The binder covers a mostly helical surface on a fungal N-terminal domain-containing protein from leotiomyceta. Leucine, isoleucine and alanine side chains form a nonpolar patch there, with polar and charged residues alongside.

Target: MDPLSITASIIAILQLTSKVIEYLGDVKDAPKERARLVTEASHINGLLLDLASHLAEGHLKELWYNTIKSLAAPNGALDQYKADLEKFQRKVVASGAGKVMHSLVWKFNKAEVDGMLSRMERLKSLILIALGMDHQ

Starting minibinder, 84 residues: MNPRIKRIRKLMEKFFKKEAKKFQRIFKKLPLRNKRKVVKLFTGLLKQFEKNPELFASEEEREKLREFVKELEKELEKAKKRKQ

The two are predicted to dock like this:
């Protein structure tokens, strides 16, 4: 997968993450985990943008390419994160369809949220490793 | 035609046809820090594409990317004025 294709994937994830953050803000009586999900998703957006900028400029050294290829591999960390966001979007949108149009209901159990947060931490670590390997 | 170039041209066409307006709405809602990073990313992409003009399917596609970057820059400047 070339750097521009990875950049396109990151842009798609940014769009999806931003929609999920918007939906999270519309949920009534959300547990405290909402705030952590919003914070972590926003942080991942920033890190992904940093990574994409380095990829677009062609500044990454050859040794870090294996980490980036692993991130972007089928069923890799980026695909897993995207799948988490898509699942979130489907659950949240479905919850709003049969009720008051501006009221969304929290539909995630603790295990689902903990799993999402754990995968987000792993993704952040992988991106930070890739960014730290770029010595410029 | 190089398969890589064909794929990149398709991605650009799809983005401007289906995604760019939705992205601009999302961009307006991003925190200022992330707005700056998005503008940096797309400015960098524009520079890379201009160095390799074969990546553009046409001059119209080149101009679409230029205008898209300009619109993001305008929104960034508006956001900066609201903050300070």
């Amino acid at each position: 997968m070339d750097p521009l294709s990875i950049t396109a994937s990151i842009i798609a994830i940014l769009q999806l993450t931003s929609k999920v953050i918007e939906y999270l803000g519309d949920v009534k009586d959300a547990p405290k985990e909402r705030a952590r999900l919003v914070t972590e998703a926003s942080h991942i957006n920033g890190l992904l943008l940093d990574l994409a900028s380095h990829l677009a400029e062609g500044h990454l050294k050859e040794l870090w390419y294996n980490t980036i290829k692993s991130l972007a591999a089928p069923n890799g960390a980026l695909d897993q994160y995207k799948a988490d966001l898509e699942k979130f979007q489907r659950k949240v949108v479905a919850s709003g369809a049969g009720k008051v149009m501006h009221s969304l209901v929290w539909k995630f159990n603790k295990a689902e949220v903990d799993g999402m947060l754990s995968r987000m931490e792993r993704l952040k670590s992988l991106i930070l490793i890739a960014l730290g390997m770029d010595h410029q | 035609m190089n398969p890589r170039i064909k794929r990149i041209r398709k991605l650009m066409e799809k983005f401007f046809k289906k995604e760019a307006k939705k992205f601009q709405r999302i961009f307006k809602k991003l925190p200022l820090r992330n707005k700056r990073k998005v503008v940096k990313l797309f400015t960098g992409l524009l520079k890379q594409f201009e160095k390799n003009p074969e990546l553009f399917a046409s001059e119209e596609e080149r101009e679409k990317l230029r205008e898209f970057v300009k619109e993001l820059e305008k929104e960034l400047e508006k956001a900066k004025k609201r903050k300070q």

None of these binders has been made or tested, so all structures and binding effects are predictions. Each candidate is built from, and compared with, the template, meaning the best design so far.

## E19F

We plan to introduce E19F into the binder. What happens to binding?

Predicted binding falls sharply. E19, in binder helix 1, only grazes target Q15, and with phenylalanine the binder cannot be placed reliably. An aromatic ring may suit this polar spot poorly, but so slight a contact does not explain the loss.

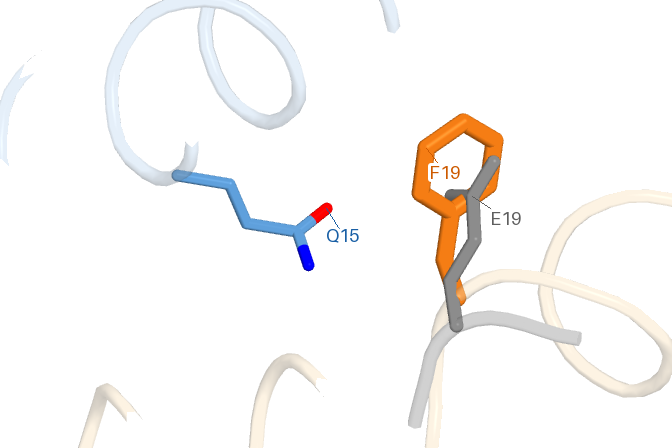
E19F near target Q15, with the old side chain gray, the new one orange and the target blue. Each close-up shows one of several predicted models, with close polar atoms joined by dashes; the text follows the consensus of the predictions, so the two can differ.

## R4Q and R25K

If we make R4Q and R25K, do we lose affinity?

Yes, predicted affinity falls. In helix 1, binder R4 forms a salt bridge with target D2, whereas neutral glutamine only rests against it. Position 25 has no lasting contact either way, and binder N34 gains a hydrogen bond to the backbone of target S42. The lost charge pair is a plausible cause, though neither replacement is tried alone.

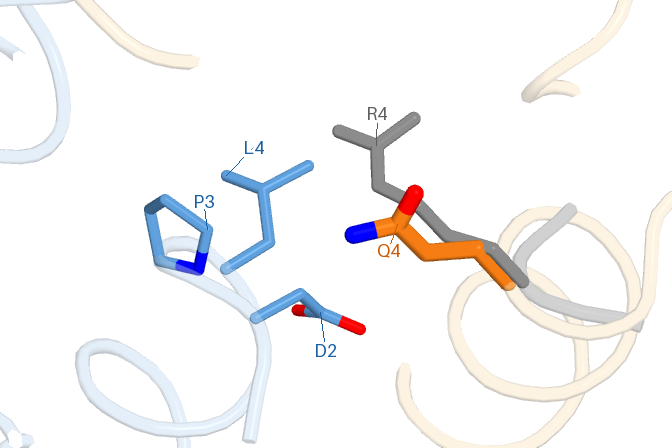
R4Q beside target D2, P3 and L4.

## Q24V

Is binding gained or reduced with Q24V?

Neither; it is predicted to stay about the same. This helix 1 position makes no lasting target contact with either side chain, and the template keeps glutamine.

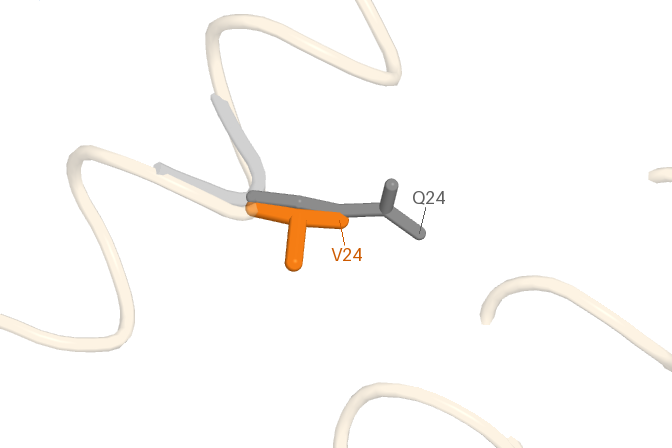
Q24V, with no target residue near enough to draw.

## V38Y

Does the V38Y candidate outperform the template in binding?

No, it is predicted to underperform badly. V38, in binder helix 2, sits against target L49, while the tyrosine version has no dependable bound arrangement. The much larger ring probably lacks room.

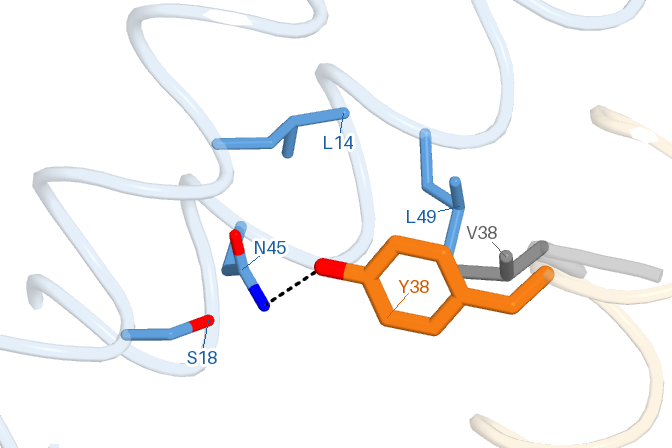
V38Y among target L14, S18, N45 and L49.

## L41F

How does L41F stack up against the template?

Far behind it in predicted binding. Binder L41, in helix 2, touches both I11 and A52 of the target. Phenylalanine yields no convincing complex despite being nonpolar, which suggests that shape matters here.

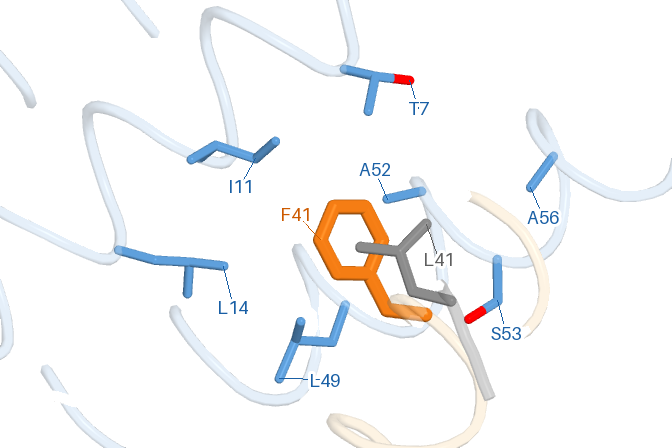
L41F amid target I11, L14, L49 and A52.

## L41S

Suppose we introduce L41S. What happens to binding?

Computed binding drops steeply, and the binder's placement becomes uncertain. Small, polar serine presumably cannot fill the space leucine occupies against target I11 and A52.

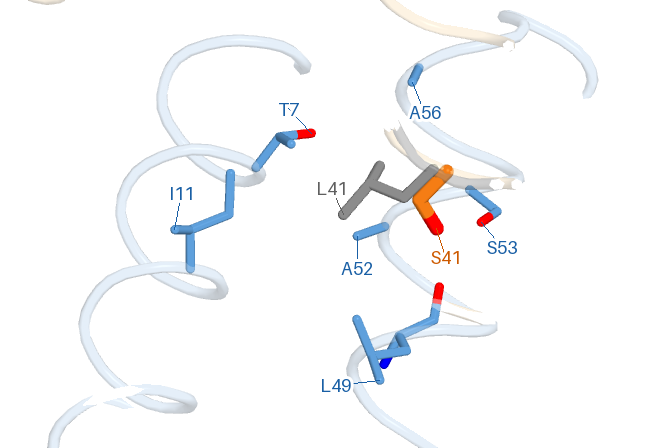
L41S overlaid on the template's pose, near target I11, L49 and A52.

## L41N

Does L41N cost us affinity?

Yes, predicted affinity falls greatly, again without a reliable complex. Asparagine is close to leucine in size, so the likely trouble is burying a polar amide against target I11 and A52.

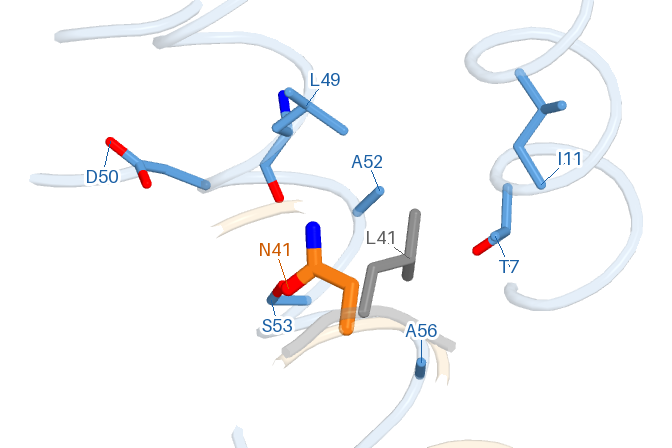
L41N overlaid on the template's pose, near target I11, A52 and S53.

## Q48R

Is binding gained or reduced with Q48R?

Gained, in the prediction. Binder Q48, in helix 2, merely brushes target A56 and E57. Arginine hydrogen-bonds to the backbone of target L55 and A56, and binder N34 picks up a bond to the backbone of target S42. Arginine's length and hydrogen-bond donors probably suit the carbonyls exposed where the target helix ends. Q48R joins the template.

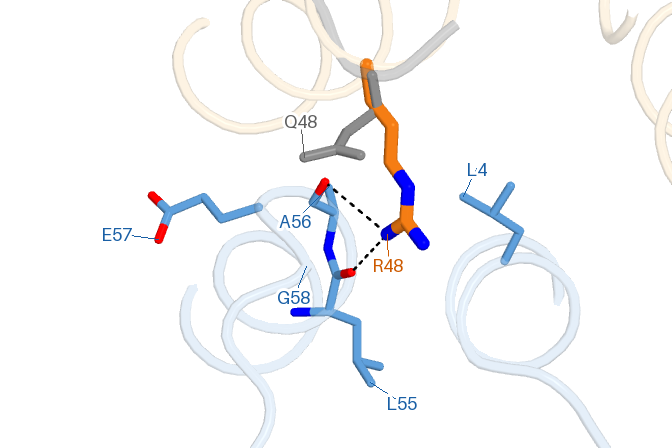
Q48R beside target L55, A56, E57 and G58.

## M12Y and I26L

Does a candidate with M12Y and I26L outperform the template?

Yes, it is predicted to bind better. Both replacements lie in helix 1. Binder M12 has no lasting contact, but tyrosine lies against target L4 and A8 and hydrogen-bonds to their backbone. Leucine at 26 retains isoleucine's contacts with target Q15 and S18.

Binder I8, L11 and F15 gain contacts with target D2, S5 and I11, respectively, while binder N34 and K37 let go of target S42 and G46. The contacts point toward tyrosine, but its effect is not isolated. Both replacements carry forward.

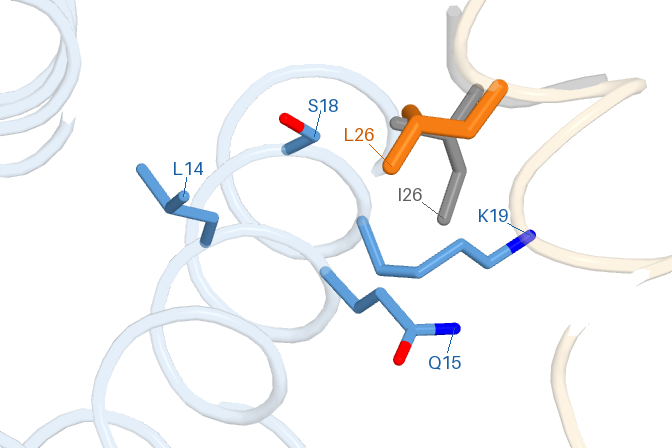
I26L near target L14, Q15, S18 and K19.

## K40N and F42H

How does K40N with F42H compare with the template?

Far behind in modelled binding. In the template's helix 2, K40 skims target S53 and E57, and F42 presses on target I11. The candidate has no trustworthy placement. A more polar ring beside that isoleucine may be responsible, though K40N could contribute.

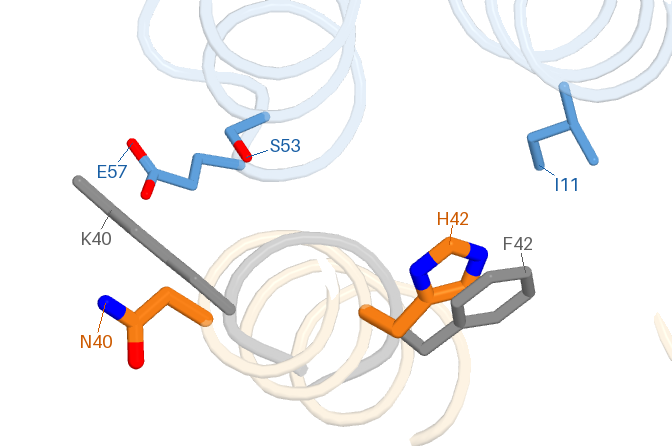
F42H and K40N overlaid on the template's pose, with target I11, S53 and E57.

## R66E

We plan to introduce R66E. What happens to binding?

Predicted binding roughly stays put. Position 66, in binder helix 3, does not steadily engage the target with either charge. The template is unchanged.

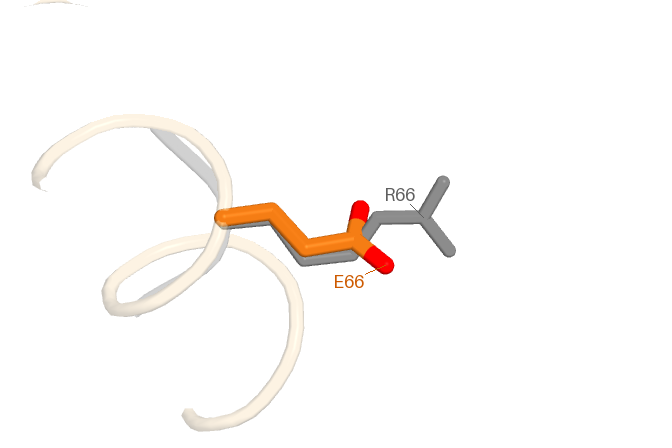
R66E, with no target residue within drawing range.

## R48V

If we make R48V, do we lose affinity?

Yes, the expected loss is large. Valine still touches target L4, as arginine does, but its side chain cannot hydrogen-bond to the backbone of target L55 and A56. This supports the idea that those bonds account for arginine's advantage.

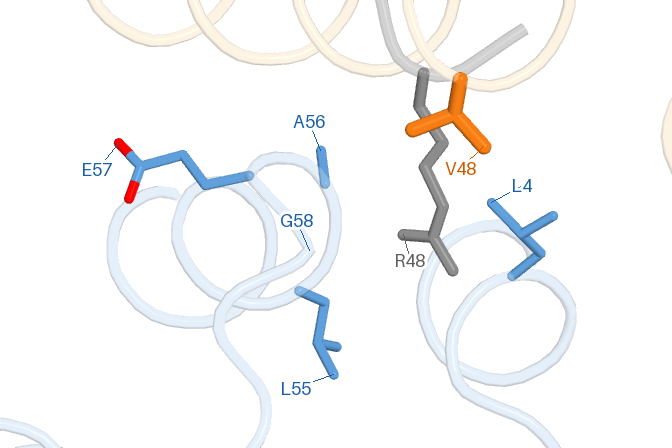
R48V near target L4, L55 and A56.

## F23Y and L41T

Is binding gained or reduced with F23Y and L41T?

Greatly reduced in the prediction, with no credible complex. In the template, F23 in helix 1 covers target I11 and Q15, and L41 meets target I11 and A52. Each replacement brings a hydroxyl to this largely nonpolar area. The earlier results at 41 make threonine suspect, leaving the effect of F23Y unknown.

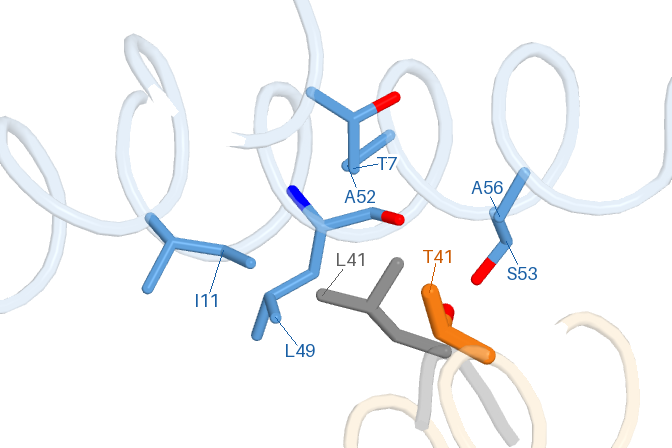
L41T overlaid on the template's pose, near target I11, A52 and A56.

## K22E

Does the K22E candidate outperform the template?

Yes, its computed binding is better. Binder K22, in helix 1, hardly reaches target Q15, whereas glutamate forms a salt bridge with target K19. Binder R25 also pairs with target E22, and binder E19 gains a backbone hydrogen bond with target Q15.

These gains apparently outweigh the like charges now close together: binder E22 with target E22, and binder R25 with target K19. Binder L26 also loses contact with target Q15, and binder R48 its bond to target L55. K22E enters the template.

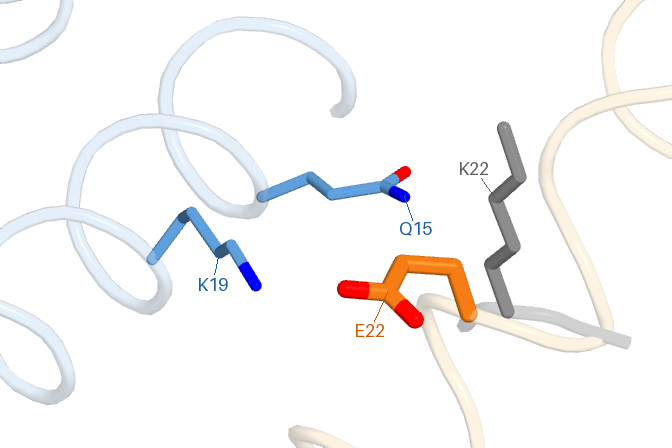
K22E beside target Q15 and K19.

## I8K

How does I8K stack up against the template?

Behind it in predicted binding. Binder I8, in helix 1, lies against target D2 and L4. Lysine adds a salt bridge to the aspartate but gives up the leucine. Binder R4, F23 and F49 also lose packing against target D2, I11 and L4, respectively. The new charge pair seemingly cannot repay these losses.

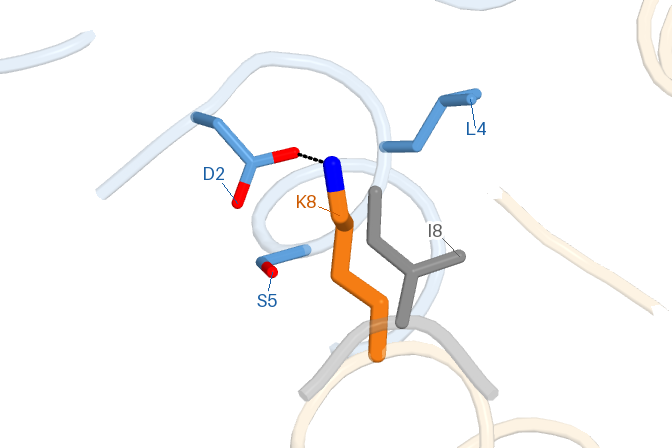
I8K near target D2, L4 and S5.

## I8Y and L45Y

Suppose we introduce I8Y and L45Y. What happens to binding?

Predicted binding decreases sharply. Binder Y8 keeps target L4 but loses D2. In helix 2, binder Y45 retains leucine's contacts with target T7 and A56, adding a hydrogen bond to T7 and contact with L4. Binder E22, L26 and R48 gain packing too.

However, binder Y12 loses its bonds to the backbone of target L4 and A8, and its packing on L4. The added rings may crowd it out, though neither can be blamed individually.

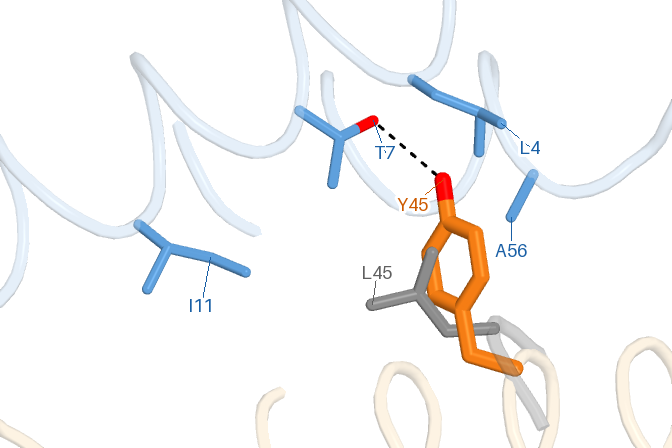
L45Y among target L4, T7, I11 and A56.

## The resulting design

The best design is the K22E candidate, which also carries M12Y, I26L and Q48R. It is predicted to bind far better than the start, with a confidently modelled interface.

Final sequence: MNPRIKRIRKLYEKFFKKEAKEFQRLFKKLPLRNKRKVVKLFTGLLKRFEKNPELFASEEEREKLREFVKELEKELEKAKKRKQ

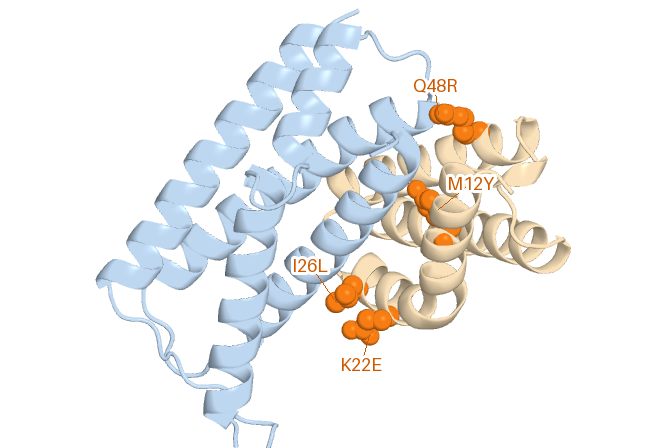
The final complex, with the target pale blue, the binder pale orange and M12Y, K22E, I26L and Q48R as orange spheres.

The predictions favor a closely fitted nonpolar center: binder F15, F23, L41 and F42 around target I11, compact V38 against target L49, and I8 and F49 against target L4. At binder position 41, leucine beats every alternative tried.

Around that center, they favor a long hydrogen-bond donor such as arginine at binder position 48, and an acid at 22 facing target K19. Tyrosine at 12, introduced together with leucine at 26, reaches the target backbone. Basic binder residues complement the target's acids, with R7 meeting D2, R25 and K29 meeting E22, and K37 meeting D50.

The predictions argue against aromatic replacements at binder positions 19, 38 and 41, polar ones at 41, lysine at 8 and valine at 48. They also disfavor the pairs R4Q with R25K, K40N with F42H, and I8Y with L45Y.